# Side-chain substitutions in a minibinder against a bacterial DUF86 protein

The target was a bacterial DUF86 domain-containing protein.

Target sequence: MPHRRWDIRIHDILASIEKIQKYTDNMDAKAFRDDPKTVDAVVRNLEIIGEAARHVPDEIVEEHHKIPWREMRDMRNLLSHEYFGVNSDIVWETIQSDLPGLPALLKAILP

Starting binder: MKEKLEELAKNPKKLLEYVLNNPRITKKLSPKVLEQLRAYLEEYKKYGKPSSEIQFGHRFANNGMINIVKKVEKE

Co-folded model of the target and the binder:
């Protein structure tokens, strides 16, 4: 596999994080909860992040274990599961607590 | 009942054990989700906590498990 292909996946993740941040700029938890269109757009981008992480080769995953590859992949599977449902407060907590630390980690592994 | 669910919500390991040992719940879960939940339980058994500080999957899994426990217990 060309190394160029996996760095495209990293850029896809970064782009989706940037979209989430842009969509939720100047919002608080209540504004987010009361805006189902924004909630749906954020969830879609979280799914994109997890799908992109799934395509990163095992060699890269093992080399860069500080990046939460499994957590991103798991997130996508859980978001799509019929019985688990999507709670906007949980989505909000995720993008506020977990997401901000990810761009620096991802940028550090790019060629 | 209500108090039991609150205790499970505070203790992710016990929540995982309850869900994974309950066939009424596990029959509603996909094989991928079951594999993920079993891996999470293994982490708790080995390390006492999730292995990553960034906990996307654990956060959504805990919420989802609480939701499905509520749904099944109503039936």
């Amino acid at each position: 596999m060309p190394h160029r292909r996996w760095d495209i996946r990293i850029h896809d993740i970064l782009a989706s994080i940037e979209k989430i941040q842009k969509y939720t700029d100047n919002m608080d938890a209540k504004a987010f909860r009361d805006d189902p269109k924004t909630v749906d757009a954020v969830v879609r981008n979280l799914e994109i992040i997890g799908e992109a992480a799934r395509h990163v080769p095992d060699e890269i995953v093992e080399e860069h274990h500080k990046i939460p590859w499994r957590e991103m992949r798991d997130m996508r599977n859980l978001l799509s599961h019929e019985y688990f449902g999507v709670n906007s407060d949980i989505v909000w907590e995720t993008i506020q607590s977990d997401l901000p630390g990810l761009p620096a980690l991802l940028k550090a592994i790019l060629p | 009942m209500k108090e039991k669910l609150e205790e499970l919500a505070k203790n992710p390991k016990k929540l995982l054990e309850y869900v994974l040992n309950n066939p009424r719940i596990t029959k509603k879960l996909s094989p991928k989700v079951l594999e993920q939940l079993r891996a999470y339980l293994e982490e708790y058994k080995k390390y006492g906590k999730p292995s990553s500080e960034i906990q996307f999957g654990h956060r959504f899994a805990n919420n989802g498990m609480i939701n499905i426990v509520k749904k099944v217990e109503k039936e």

All structures and binding effects described here were computed predictions, not experimental measurements.

## 1. A39Q

The binder's helical Ala39, which only grazed target Arg70, became glutamine. The predicted binding call was no change, so the starting design remained the baseline. Gln39 made similarly marginal contact, suggesting that extra length alone offered little.

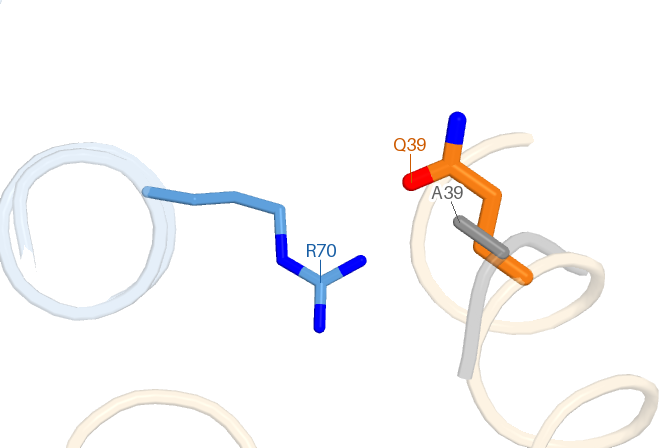
A39Q beside target Arg70, with the old side chain gray, the new one orange and the target blue. Throughout, dashed lines are the polar contacts of just the one model drawn; the text goes by what most predictions agree on, which may be fewer bonds.

## 2. Q36I

On the same binder helix, isoleucine replaced Gln36, which had rested against target Asp74 and hydrogen-bonded to Asn77. Predicted binding improved, and this mutant became the baseline. Ile36 gave up the hydrogen bond but touched target Asp74, Asn77 and Leu78, while binder Ala61 also reached Leu78. Covering that leucine probably outweighed a polar bond that had to compete with water.

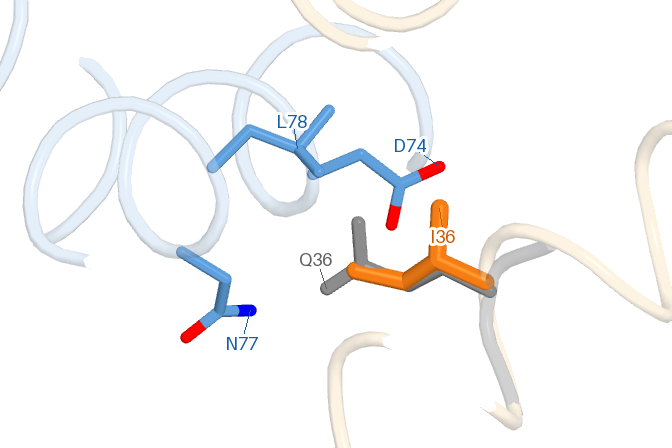
Q36I with target Asp74, Asn77 and Leu78.

## 3. A39R

Binder Ala39, still at the fringe of target Arg70, was changed to arginine. The result was predicted to be a better binder and was carried forward. Arg39 lay against Arg70 and formed a salt bridge with target Asp74. That attraction, which glutamine could not supply, apparently outweighed the repulsion between the two arginines.

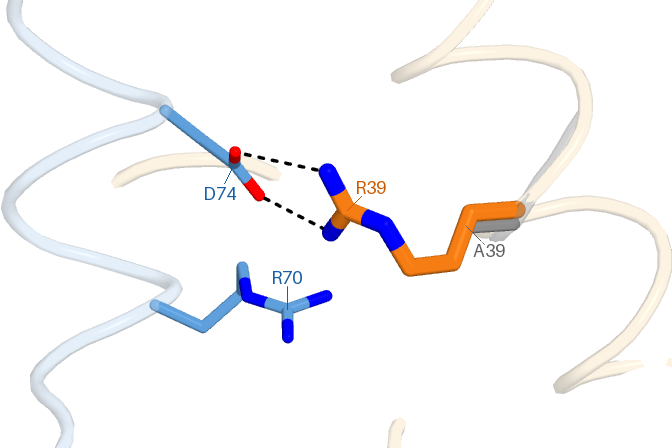
A39R with target Arg70 and Asp74.

## 4. N63W

Tryptophan replaced Asn63, which sat in the binder's last helix against target Ile90. The mutant was predicted to be affinity-neutral and was set aside. Trp63 kept that contact and added target Asn87, but touching more surface brought no evident benefit.

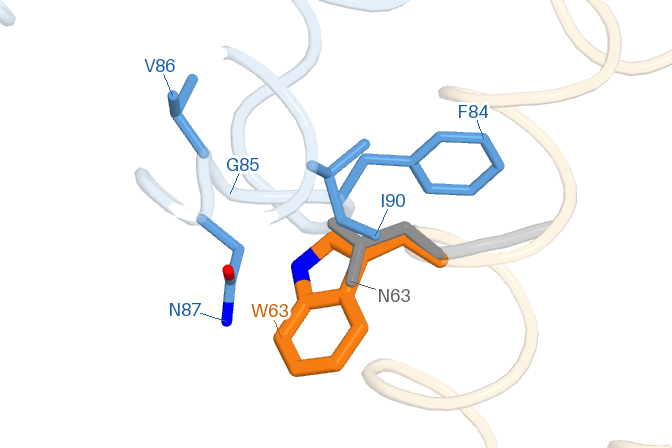
N63W near target Phe84, Asn87 and Ile90.

## 5. F56K

Binder Phe56 became lysine. Its ring had nestled among target Glu71, Met72, Met75, Thr94, Asp98, Leu99 and Leu102, and its backbone had hydrogen-bonded to Glu71. The substitution sharply lowered predicted affinity and was rejected.

Lys56 gained a salt bridge to target Asp98 but lost the methionines, leucines and threonine. Binder His58 also lost its hydrogen bonds to target Glu71, and binder Ile54 left target Pro68. An ion pair probably could not compensate for vacating a largely hydrophobic pocket.

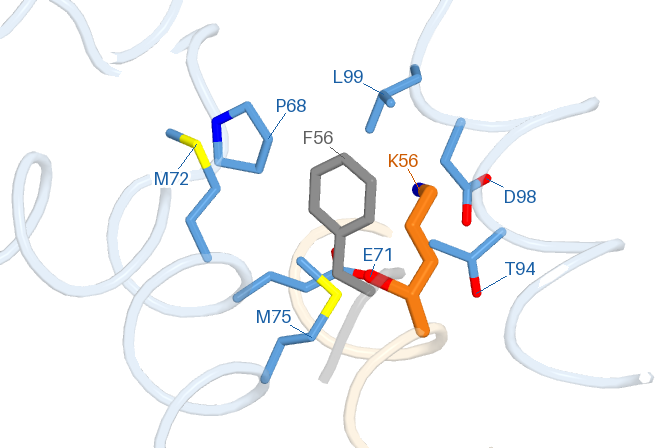
F56K among target Glu71, Met72, Met75, Thr94, Asp98 and Leu99.

## 6. N63Q

Binder Asn63, next to target Ile90, was lengthened to glutamine. Computed binding strength seemed level with the baseline, which was retained. Like tryptophan, Gln63 reached target Asn87 as well as Ile90, suggesting that the extra contact was worth little.

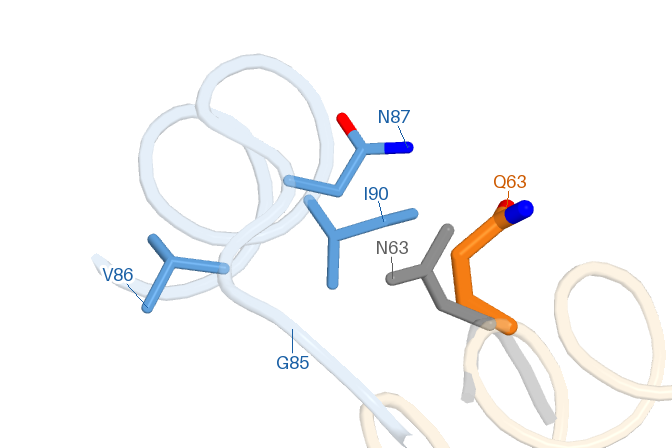
N63Q with target Gly85, Val86, Asn87 and Ile90.

## 7. N63M

Methionine next took the place of binder Asn63 against target Ile90. The prediction was no change in binding, and asparagine stayed. Met63 also touched target Asn87 and Ile90. Since aromatic, amide and thioether side chains behaved alike, this position was probably peripheral to binding.

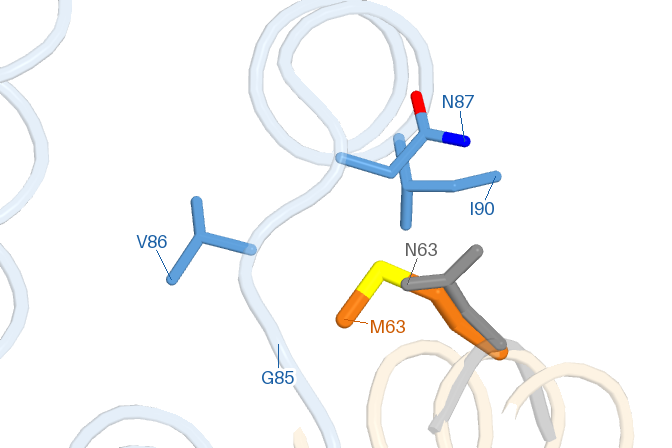
N63M with target Gly85, Val86, Asn87 and Ile90.

## 8. S30Q

Ser30, a binder loop residue whose backbone hydrogen-bonded to target His81, became glutamine. Modelled binding was unchanged, so the baseline stood. Gln30 preserved the bond and also leaned against the histidine. A backbone bond needs no particular side-chain group, which may explain the tolerance.

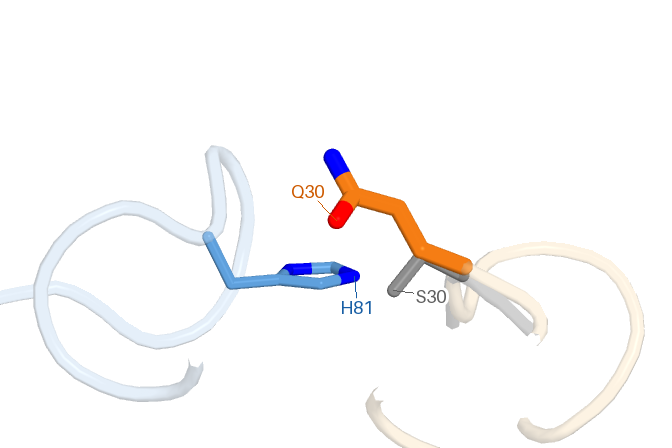
S30Q beside target His81.

## 9. R59K

Lysine replaced the binder's helical Arg59, which had lain along target Ile90, Glu93 and Thr94 and formed salt bridges with Glu93 and Asp98. This was predicted to be a neutral change and was not adopted. Lys59 lost Ile90 and Thr94 but kept both bridges, suggesting that charge mattered more than arginine's shape.

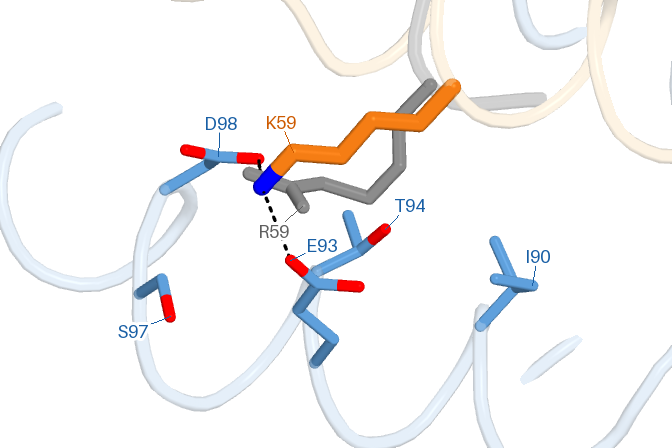
R59K with target Ile90, Glu93, Thr94 and Asp98.

## 10. V33D

The binder's helical Val33, tucked against target Leu78, His81 and Phe84, became aspartate. The prediction classed the mutant as affinity-neutral, and valine was kept. Asp33 lost Leu78 but still touched both rings and hydrogen-bonded to His81. The new bond may have offset the lost hydrophobic contact.

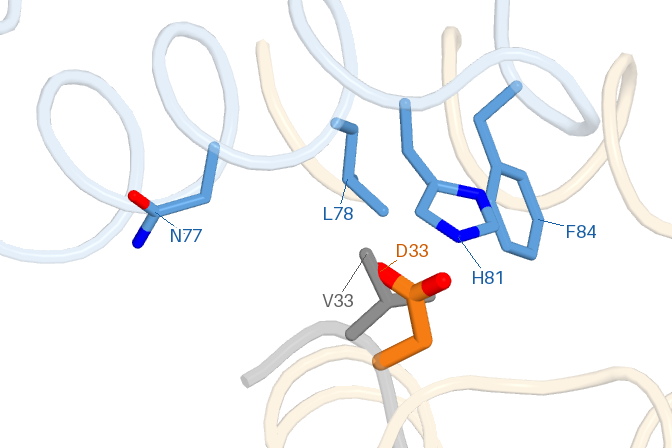
V33D with target Asn77, Leu78, His81 and Phe84.

## 11. R59M

Binder Arg59, the salt-bridge partner of target Glu93 and Asp98, was changed to methionine. This lowered predicted affinity, and the baseline was retained. Met59 touched target Glu93 and Thr94 but formed neither bridge, and binder Phe56 and His58 lost their hydrogen bonds to target Glu71. Alongside the lysine mutant, this suggested that the acidic patch needed a positive partner.

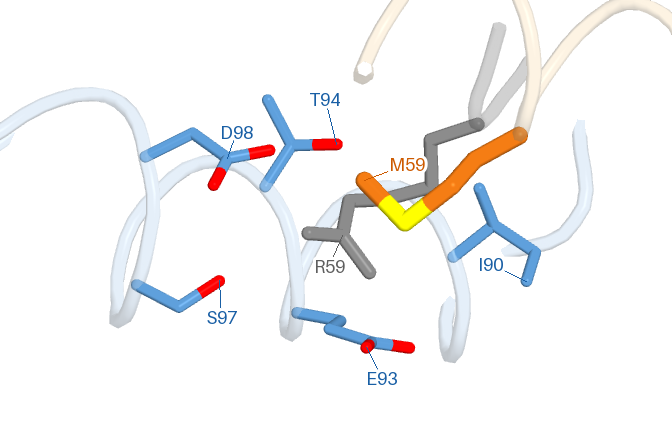
R59M with target Ile90, Glu93, Thr94 and Asp98.

## 12. K71Q

Glutamine replaced Lys71, which sat late in the binder's last helix and just brushed target Tyr83. Predicted binding strength seemed level with the baseline, so the substitution was dropped. Gln71 rested more fully against the tyrosine, apparently adding too little to matter.

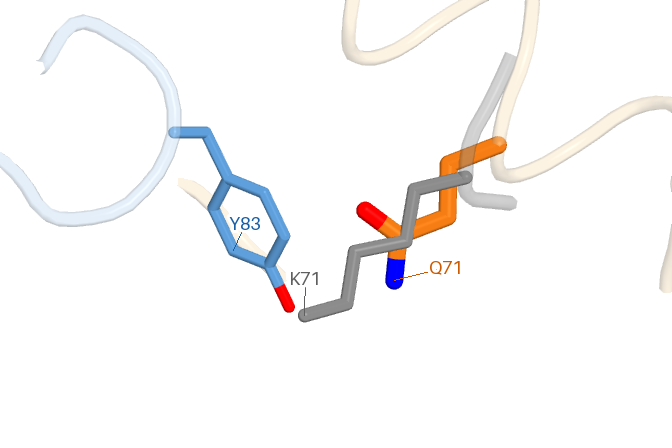
K71Q beside target Tyr83.

## 13. I54Y

Binder loop residue Ile54, which touched target Pro68 and Asp98 in the baseline, became tyrosine. The predicted binding call was a gain, making this mutant the baseline. Tyr54 lay against target Pro68 and Leu102. Nearby, binder Phe56 gained Pro68 but lost target Leu99, Leu102 and its backbone bond to Glu71. Aromatic rings often sit well against proline, and the broad ring plausibly covered this patch better.

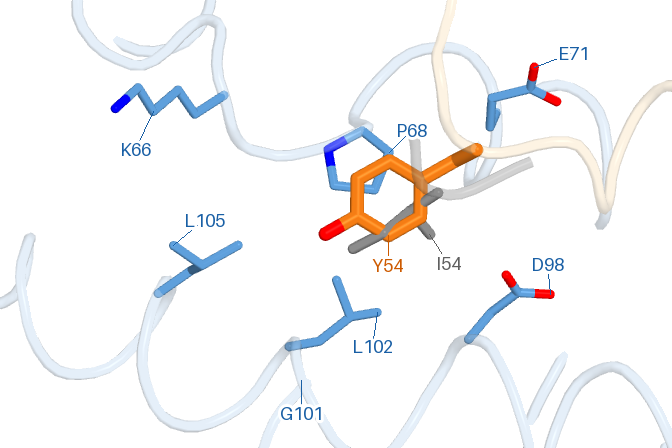
I54Y near target Pro68, Glu71, Asp98 and Leu102.

## 14. F56M

Methionine replaced binder Phe56, by then surrounded by target Pro68, Glu71, Met72, Met75, Thr94 and Asp98. Computed binding improved relative to the baseline, and the substitution was carried forward.

Met56 gave up Pro68 and Thr94, kept the other neighbours and added a backbone hydrogen bond to Asp98, while binder Arg59 regained target Ile90. Unlike lysine, methionine preserved contact with both target methionines, and its flexibility may have eased the fit beside binder Tyr54. It was tested only with that tyrosine present.

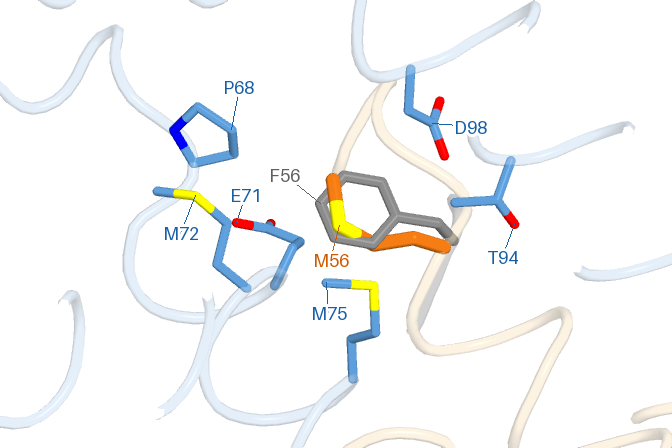
F56M among target Pro68, Glu71, Met72, Met75, Thr94 and Asp98.

## 15. Y54L

Binder Tyr54, which in the updated baseline touched target Pro68, Glu71, Asp98 and Leu102, became leucine. The mutant was predicted to be a much worse binder and was discarded. Leu54 held only Pro68 and Leu102. Binder Ser52 lost its hydrogen bond to target Glu71, and new backbone bonds to that glutamate from binder Met56, Gly57 and His58 did not compensate. Since isoleucine and leucine both trailed tyrosine, the site probably favored the ring's reach over hydrophobicity alone.

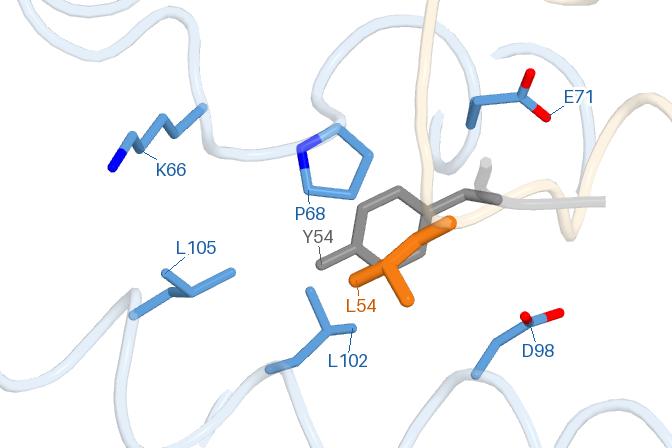
Y54L near target Pro68, Glu71, Asp98 and Leu102.

## 16. V33F

Phenylalanine replaced binder Val33 against target Leu78, His81 and Phe84. The mutant was predicted to be strongly affinity-reducing, so valine stayed. Phe33 lost Phe84, binder Asn67 lost its hydrogen bond to the Phe84 backbone, and binder Ile36 left target Asn77. Because the small aspartate had been tolerated, the likely problem was bulk that displaced neighbouring contacts.

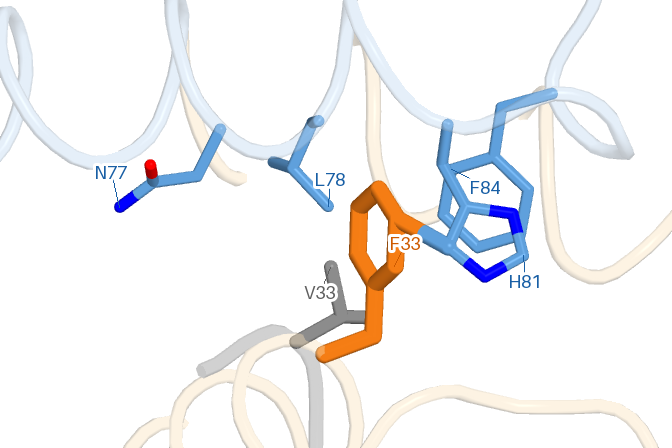
V33F with target Asn77, Leu78, His81 and Phe84.

## The resulting design and the target's preferences

The best design overall was Q36I/A39R/I54Y/F56M, which was predicted to bind far better than the start and had a confidently modelled interface.

Final binder: MKEKLEELAKNPKKLLEYVLNNPRITKKLSPKVLEILRRYLEEYKKYGKPSSEYQMGHRFANNGMINIVKKVEKE

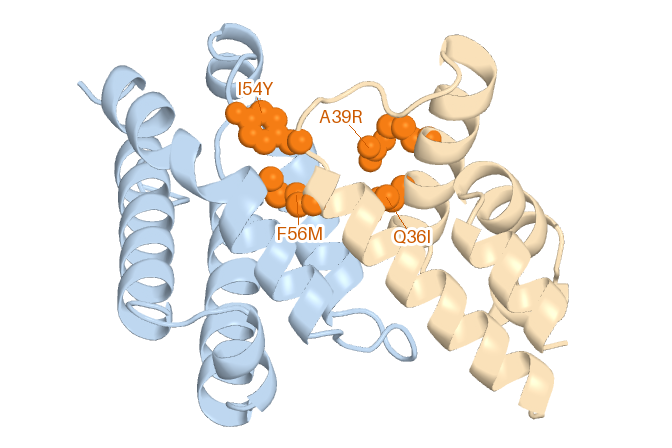
The final complex, with the target pale blue, the binder pale orange and the side chains of Q36I/A39R/I54Y/F56M as orange spheres.

The predictions favored well-fitted nonpolar side chains against the target's helices: isoleucine at binder position 36 over target Leu78, and methionine at 56 against target Met72 and Met75. They also favored tyrosine at binder position 54, across target Pro68 and Leu102. Binder Phe60 sat among target Met75, Leu78, Leu79, Ile90, Val91 and Thr94 and looked like an anchor, although it was never varied.

Around this core, the predictions favored positive charge, with arginine at binder position 39 for target Asp74, and arginine or lysine at 59 for target Glu93 and Asp98. Binder position 33 suited a small side chain, while the substitutions tried at 30, 63 and 71 made little difference. The binder changes to avoid, according to the predictions, were lysine at 56, loss of charge at 59, a smaller aliphatic residue at 54 and a bulky ring at 33.